# Designing a minibinder against flagellar FliJ

The target was the flagellar FliJ protein from Sphingomonadales.

Target sequence: MSSKLVSRRQRLVRVRGVQHAQAVAETVRARDEAASIEHNAQRVARVRSDLFHNDSNMMGGTLAAYREMADRLERAGKQLEGALYDARKVIDHKQEKQVEASREKEIAERLREQASARVEAQREARISAIPPHKLLRMRMMAQSGDKE

Starting binder: DKIEEIKEMVRELSEILIKLLTNSEDPEETIKKFASKLERAEELARNLDDKGDKKEFLKLLDKVKEWAKSAEEEEKEE

This is the structural model for those sequences.
Amino acid sequence: MSSKLVSRRQRLVRVRGVQHAQAVAETVRARDEAASIEHNAQRVARVRSDLFHNDSNMMGGTLAAYREMADRLERAGKQLEGALYDARKVIDHKQEKQVEASREKEIAERLREQASARVEAQREARISAIPPHKLLRMRMMAQSGDKE
Amino acid sequence: DKIEEIKEMVRELSEILIKLLTNSEDPEETIKKFASKLERAEELARNLDDKGDKKEFLKLLDKVKEWAKSAEEEEKEE
């Protein structure tokens, strides 16, 4: 009876462990996605900055070409900043799910520990109830191997 | 007009460059498109009558080429 309870609690611990590992993996993927977007945003910003560092007196045609490129880079950067904001919100959501899964795992572990402790306490109570002389006889009979 | 043609090519190159910088499409196909349009834009710039315009457009196209090369090299290091 108590052995079945401990076995059920051990299975629950394993299930919660898998669920926690899955939540951790989802958080990692969300962070990788945000990092990728941030990296791309930085590359776009570097190119835009480089475009302006070599400023010179430009003809009308050349000035228009520089302006068009700067406008496109700025728009791409703003789109990436918006995507980064959204990706960071996904991280927050996945982190909340991870904390919840970790808490559920801790609860399952505590319940298993309580069940195991109760089984051990019951075993100790039964042994302690055996009178000392009777316990000695039982040990002597087990050691001798002789049948009476 | 030649200048209007080059401005159109710069617009197209800008779009392709952004795709290269953001890894948004197949990099091999995107690089091929970029190289083809860059070559055409360089040819048009070389045929400009105004020496000032020619020099500045070729300078801009050289920067665009280097940004694309830098993006490709950064990708390989990762």

Nothing was measured in the lab; every structure and every effect on binding was a model's prediction.

## Helix 3 and the edges of the site

The first trial made two changes in the binder's helix 3, G52E and E74S. G52 had grazed the target's M59, while E74 had formed salt bridges with target R43 and R46. Compared with the starting design, the pair produced about the same predicted binding and was not kept. E52 rested against M59, and S74 only brushed target H39 and R43. Either the bridges mattered little or the new packing offset their loss.

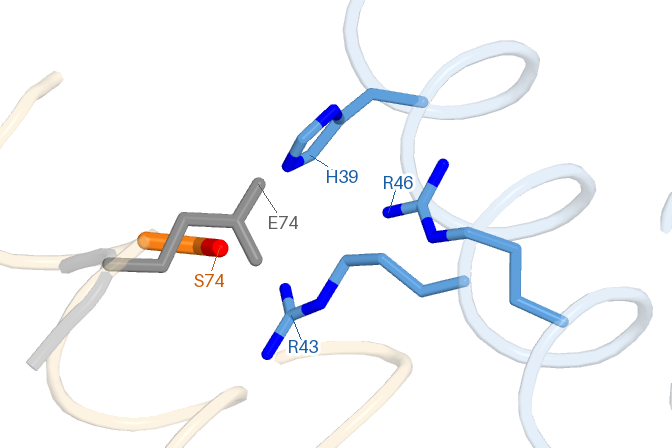
E74S near target H39, R43 and R46, with the old side chain gray, the new one orange and target residues blue. Here and below, any dashes link polar atoms that lie close in one sampled model; some don't hold up in repeat predictions, and the text doesn't count them.

## Helix 1 and the surface around target M69 and R72

S14T added a methyl group to a helix 1 serine that lay against target M69. The binder came out likely tighter, and this design became the current lead. T14 touched both M69 and target R72, and the binder's V10 also reached M69. The methyl probably filled a little spare room between the helices.

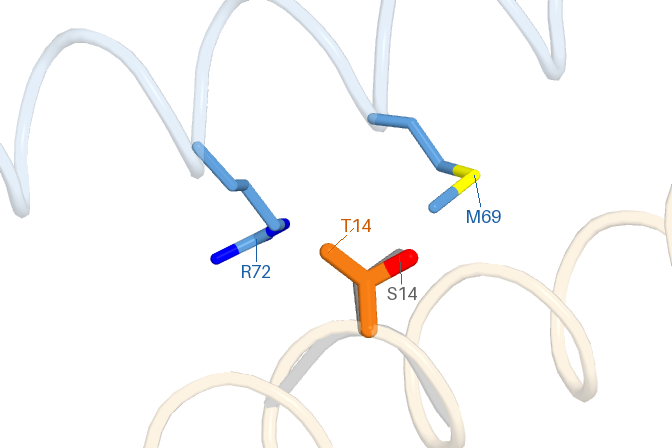
S14T beside target M69 and R72.

I18Y replaced an isoleucine nestled against target R72, L73 and A76, and K63Y replaced a helix 3 lysine that touched target N54. After these changes, the binder likely bound far more loosely than the current lead. It could not be placed reliably on the target. Crowding by a bulky ring was plausible, but neither tyrosine could be singled out.

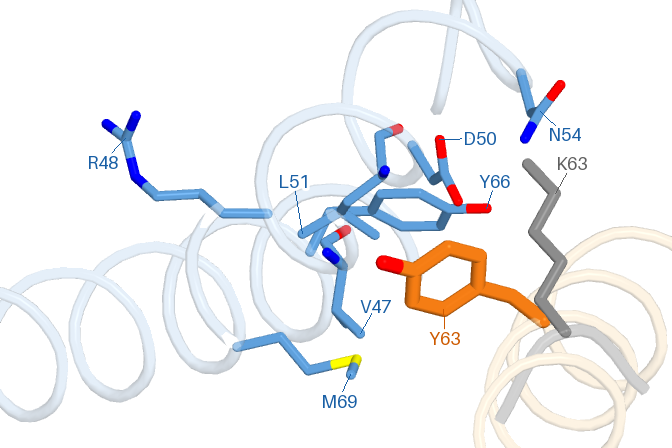
K63Y laid onto the earlier pose, with target residues including D50, L51, N54 and Y66.

The next trial combined T14I and E15Y. T14 had contacted target M69 and R72, and E15 had formed a salt bridge with that arginine. The predicted effect on affinity was strongly detrimental. No dependable pose emerged, so extra bulk, the missing hydroxyl and the lost charge all remained possible causes.

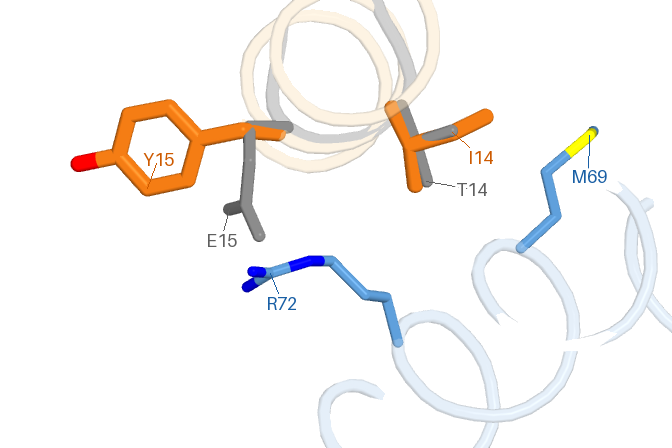
T14I and E15Y beside target M69 and R72.

I18S changed only the isoleucine facing target R72, L73 and A76. It was predicted to be highly unfavorable for binding, and the binder's placement became uncertain. A small, polar serine probably could not cover the nonpolar patch that isoleucine had occupied.

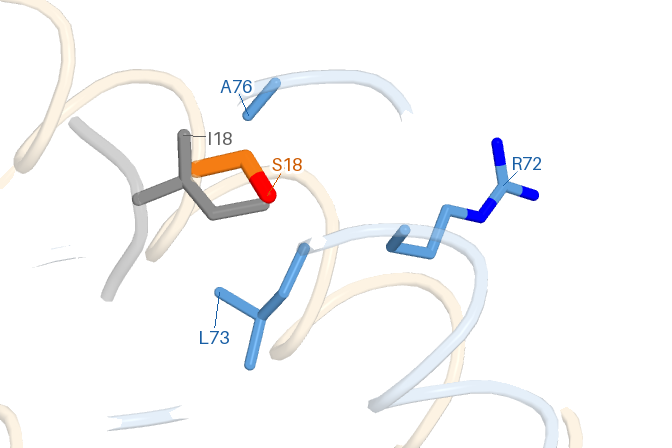
I18S facing target R72, L73 and A76.

T14E and I18V together altered the binder's contacts along target M69, R72, L73 and A76. Compared with the current lead, they produced much looser predicted binding, with no trustworthy pose. Glutamate may have put a charge in a snug spot, or valine, one carbon smaller than isoleucine, may have left a gap.

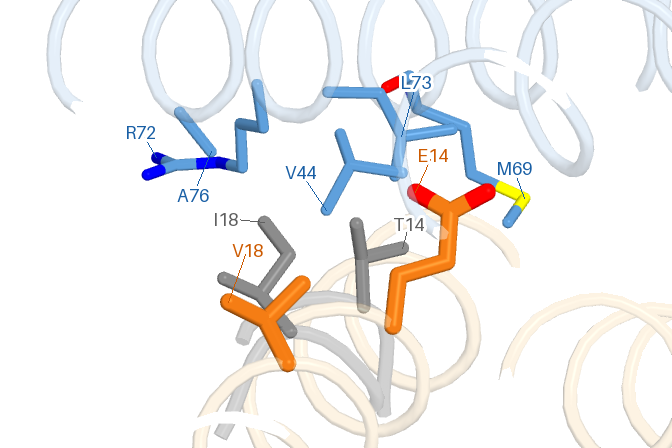
T14E and I18V laid onto the earlier pose, with target V44, M69, R72, L73 and A76.

L21P came with F57E on helix 3. L21 had touched target V44 and V47 and made a backbone hydrogen bond to target R43, while F57 had covered target G61, T62 and A65. The result was a binder likely far looser than the current lead. Its contacts could not be read, but either change could have been responsible: proline tends to disrupt helices, and glutamate cannot supply a broad nonpolar face.

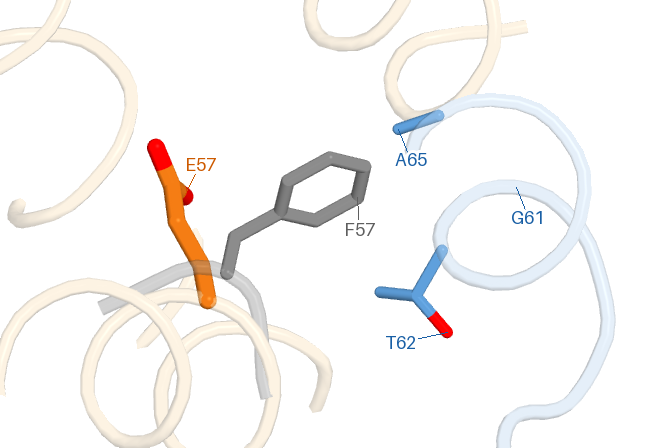
F57E laid onto the earlier pose, with target G61, T62 and A65.

T14N exchanged the threonine against target M69 and R72 for asparagine. After this change, the binder likely bound much more loosely, and it had no well-defined position. Since serine had been tolerated and threonine preferred, the spot seemed to suit a compact side chain better than a longer polar amide.

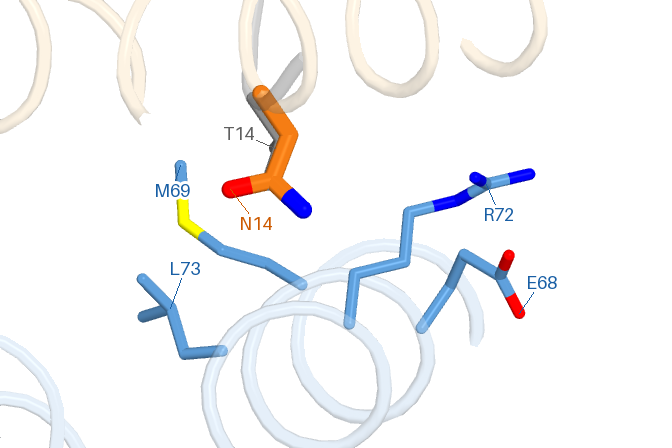
T14N among target E68, M69, R72 and L73.

## Around target E68

R11H was paired with E75Q. The binder's R11 had leaned on target E68 and R72, close to the latter's positive charge, and E75 had skimmed target R43. No real effect on affinity was expected, and the current lead stayed. H11 touched only E68, Q75 had no lasting contact, and R43 gained packing from binder E74 but lost a backbone hydrogen bond from binder A71. Relief from repulsion may have balanced the losses.

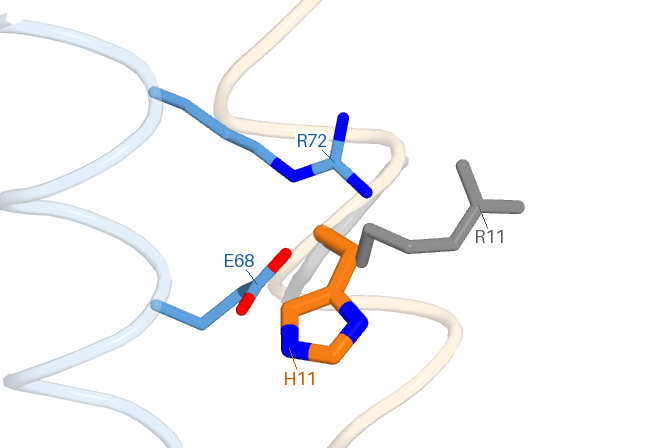
R11H beside target E68 and R72.

K7R changed a helix 1 lysine resting on target A64, and V64L changed a helix 3 valine resting on target M69. The pair was predicted to be favorable for binding, and both joined the current lead. R7 kept its packing and added a salt bridge to target E68, while L64 stayed on M69. Elsewhere, binder D53 gained a hydrogen bond to the backbone of target G61, and binder W67 lost one to target D50. The new bridge, a fuller fit by leucine, or both could have explained the gain.

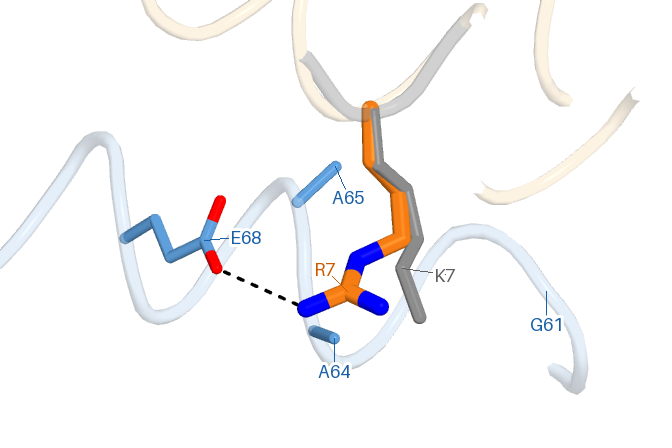
K7R with target G61, A64, A65 and E68.

## Facing target R43 and V47

N23W replaced a binder loop residue that only just reached target N40 and R43. Compared with the current lead, it produced looser predicted binding. W23 lay against R43, but that arginine lost its hydrogen bond with the backbone of binder A71. The large ring may have disturbed an arrangement worth more than the added packing.

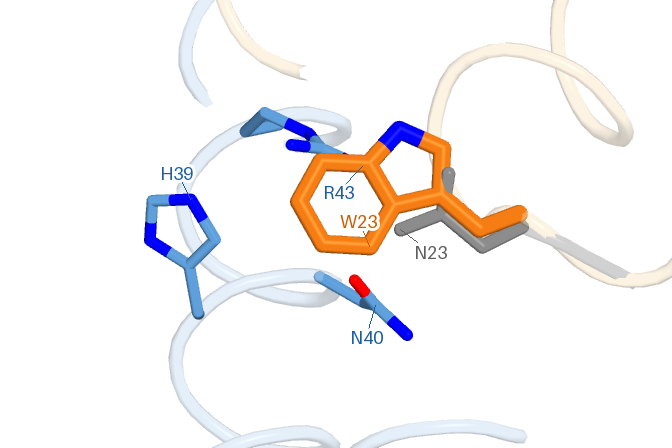
N23W near target H39, N40 and R43.

L17F enlarged a helix 1 leucine that had faint contact with target V47. The binder came out likely looser than the current lead. F17 did press against V47, but binder W67 no longer rested on target D50, suggesting that the new ring crowded the tryptophan.

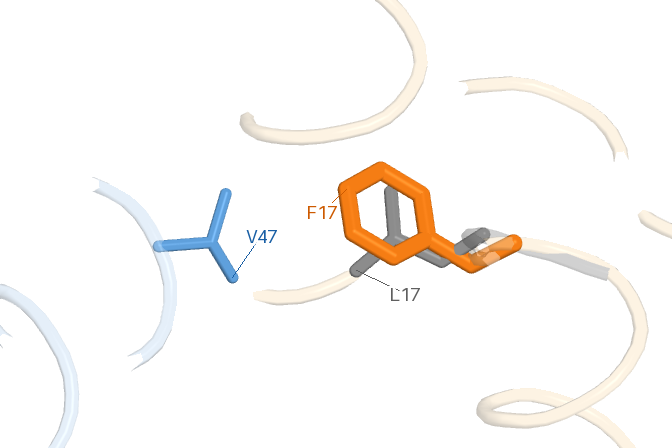
L17F beside target V47.

## Helix 3 and the target's loop

E56F and K63V removed two charges from helix 3. E56 had lightly touched target N57 and T62, and K63 by then formed a salt bridge with target D55. After these changes, the binder likely bound far more loosely. With no reliable pose, the cost of losing the bridge could not be separated from that of setting a nonpolar ring beside a polar loop.

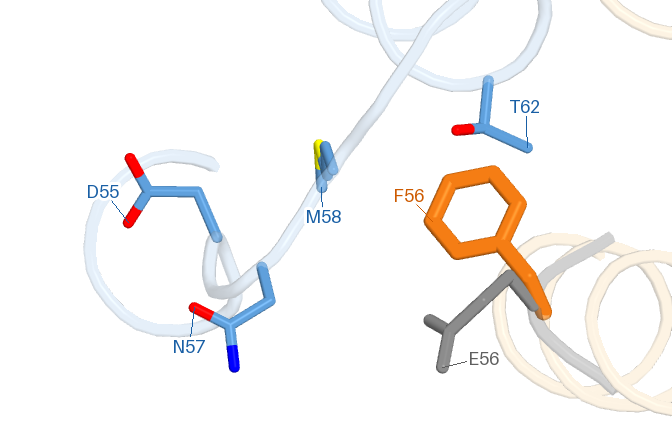
E56F near target D55, N57, M58 and T62.

E56Q changed the same glutamate near target N57 and T62, alongside E75N, at a position with no steady partner. The predicted effect on affinity was beneficial, and both changes entered the current lead. Q56 settled against T62, and N75 hydrogen-bonded to target R43. Binder E74 gave up its bridge to target R46 but gained packing on R43 and a hydrogen bond to target H39. Neutral amides seemed to suit these edges, though neither was tested alone.

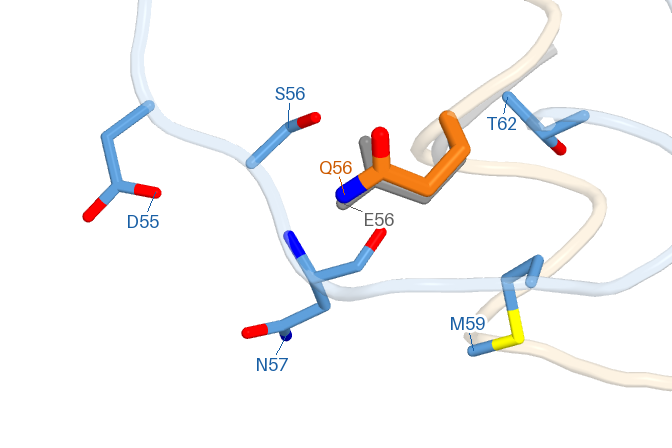
E56Q with target D55, S56, N57, M59 and T62.

## The central patch and its borders

E15D shortened the glutamate bridging to target R72, and W67Y shrank the ring spanning target V47, D50, L51 and M69. The pair was predicted to be neutral for binding and was not kept. D15 preserved the bridge. Y67 lost L51 and M69 but hydrogen-bonded to D50, and binder L60 reached M69, perhaps making up the difference.

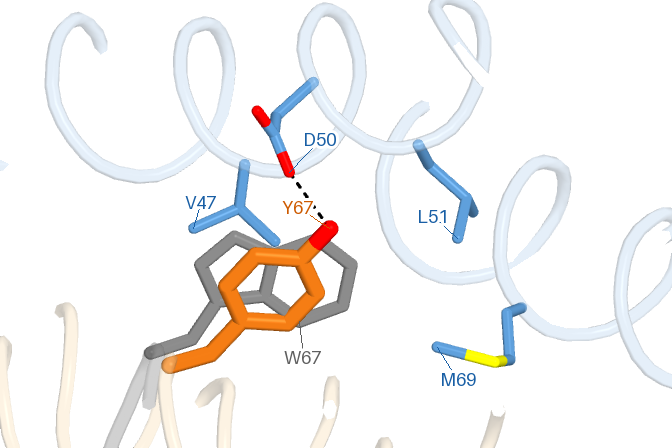
W67Y with target V47, D50, L51 and M69.

E15V removed the charge paired with target R72, while L21R replaced the leucine lying on target R43, V44 and V47. Compared with the current lead, they produced far looser predicted binding. V15 still touched R72 but could form no bridge. R21 lost V44 and brought a positive charge close to target R43 and R46. Both changes plausibly worsened the charge match.

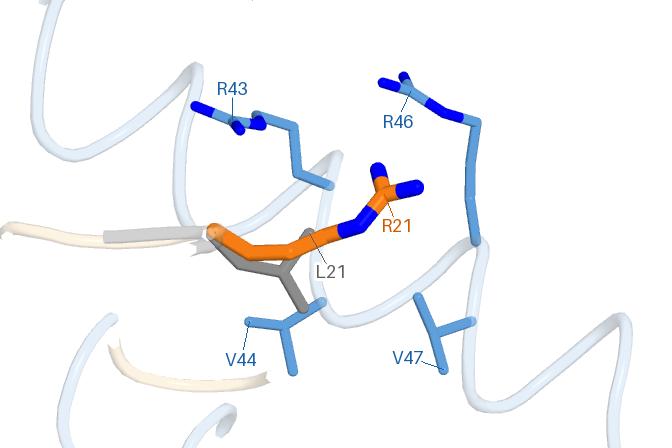
L21R among target R43, V44, R46 and V47.

W67Y returned with I3V. The binder's I3 had rested on target G61, and W67 on target V47, D50, L51 and M69. The binder was likely on par with the current lead, which stayed. V3 scarcely reached G61, while Y67 lost only L51 and again hydrogen-bonded to D50. The two tyrosine trials suggested that either aromatic ring could serve here.

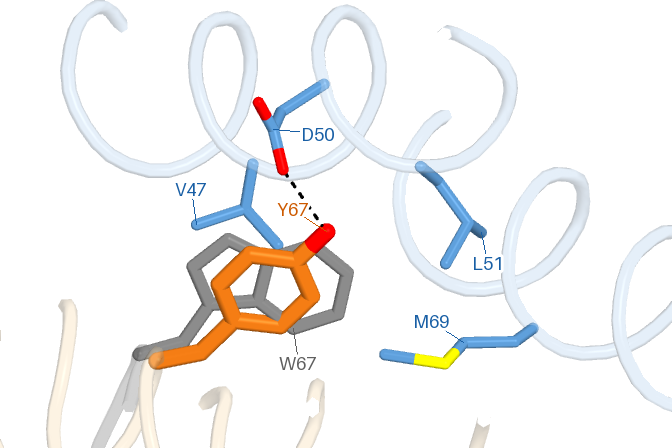
W67Y, from the variant with I3V, beside target V47, D50, L51 and M69.

## The rim near target G61 and T62

M9K changed a binder residue with no persistent target contact, and D53E lengthened one that by then only brushed target M59 and T62. After these changes, the binder likely bound as before, and neither was kept. K9 found no partner and E53 merely grazed target G61 and T62, so both were probably too peripheral to matter.

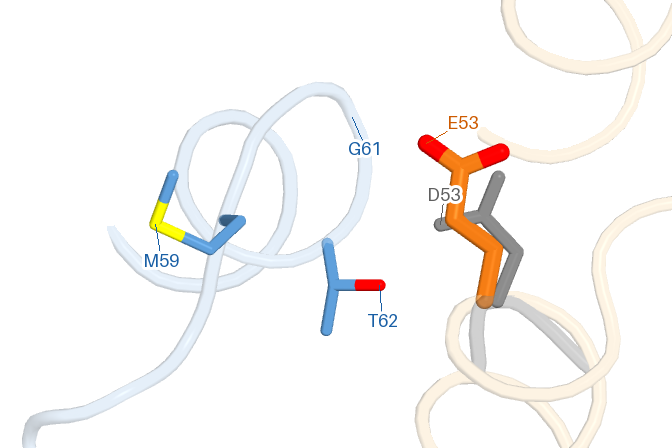
D53E near target M59, G61 and T62.

D53E was then combined with E74D, which shortened the glutamate engaging target H39 and R43. No effect on affinity was expected, and the current lead stood. E53 hydrogen-bonded to the backbone of target G61, while D74 hardly reached R43. As with E74S, the lost contacts seemed either dispensable or offset by gains elsewhere.

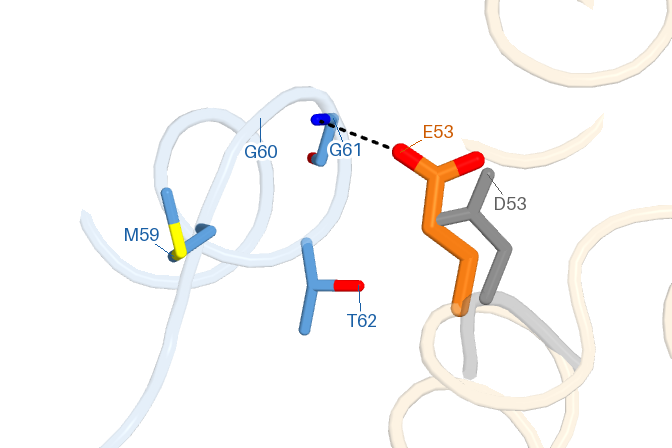
D53E beside target M59, G60, G61 and T62.

## What this target wants from a binder

The best design carried K7R, S14T, E56Q, V64L and E75N. It was predicted to bind far better than the starting design, with a confidently modelled interface.

Final binder: DKIEEIREMVRELTEILIKLLTNSEDPEETIKKFASKLERAEELARNLDDKGDKKQFLKLLDKLKEWAKSAEEENKEE

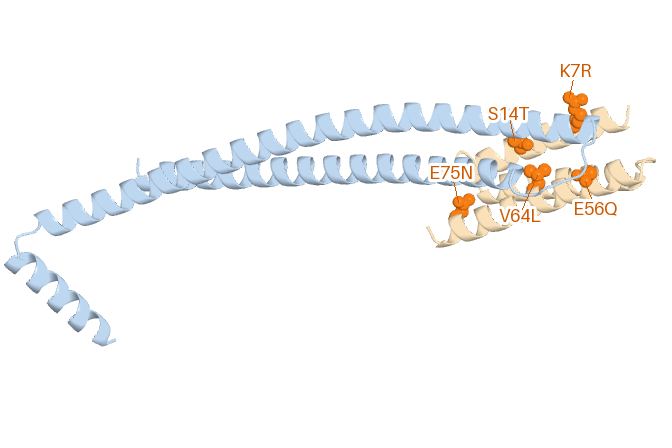
The final complex, with the target pale blue, the binder pale orange and side chains that differ from the start as orange spheres.

On binder helix 1, the predictions favored a compact threonine at 14 against target M69 and R72, and a nonpolar isoleucine at 18 against target R72, L73 and A76. Single changes gave these positions the clearest support. Paired changes suggested keeping an acid at 15 for target R72, leucine at 21 for target V44 and V47, phenylalanine at 57 over target G61 and T62, and tryptophan or tyrosine at 67 beside target V47 and D50.

The predictions also favored two pairs of binder residues: arginine at 7 with leucine at 64, meeting target E68 and M69, and neutral amides at 56 and 75, meeting target T62 and R43. Binder positions 3, 9, 11, 52, 53 and 74 appeared more forgiving.

They disfavored asparagine at 14, serine at 18, and the large rings tried at 17 and 23, even though those rings added contacts. Proline or arginine at 21, and nonpolar replacements for the charges at 15, 56 and 63, also looked best avoided, although each was tried only alongside another change.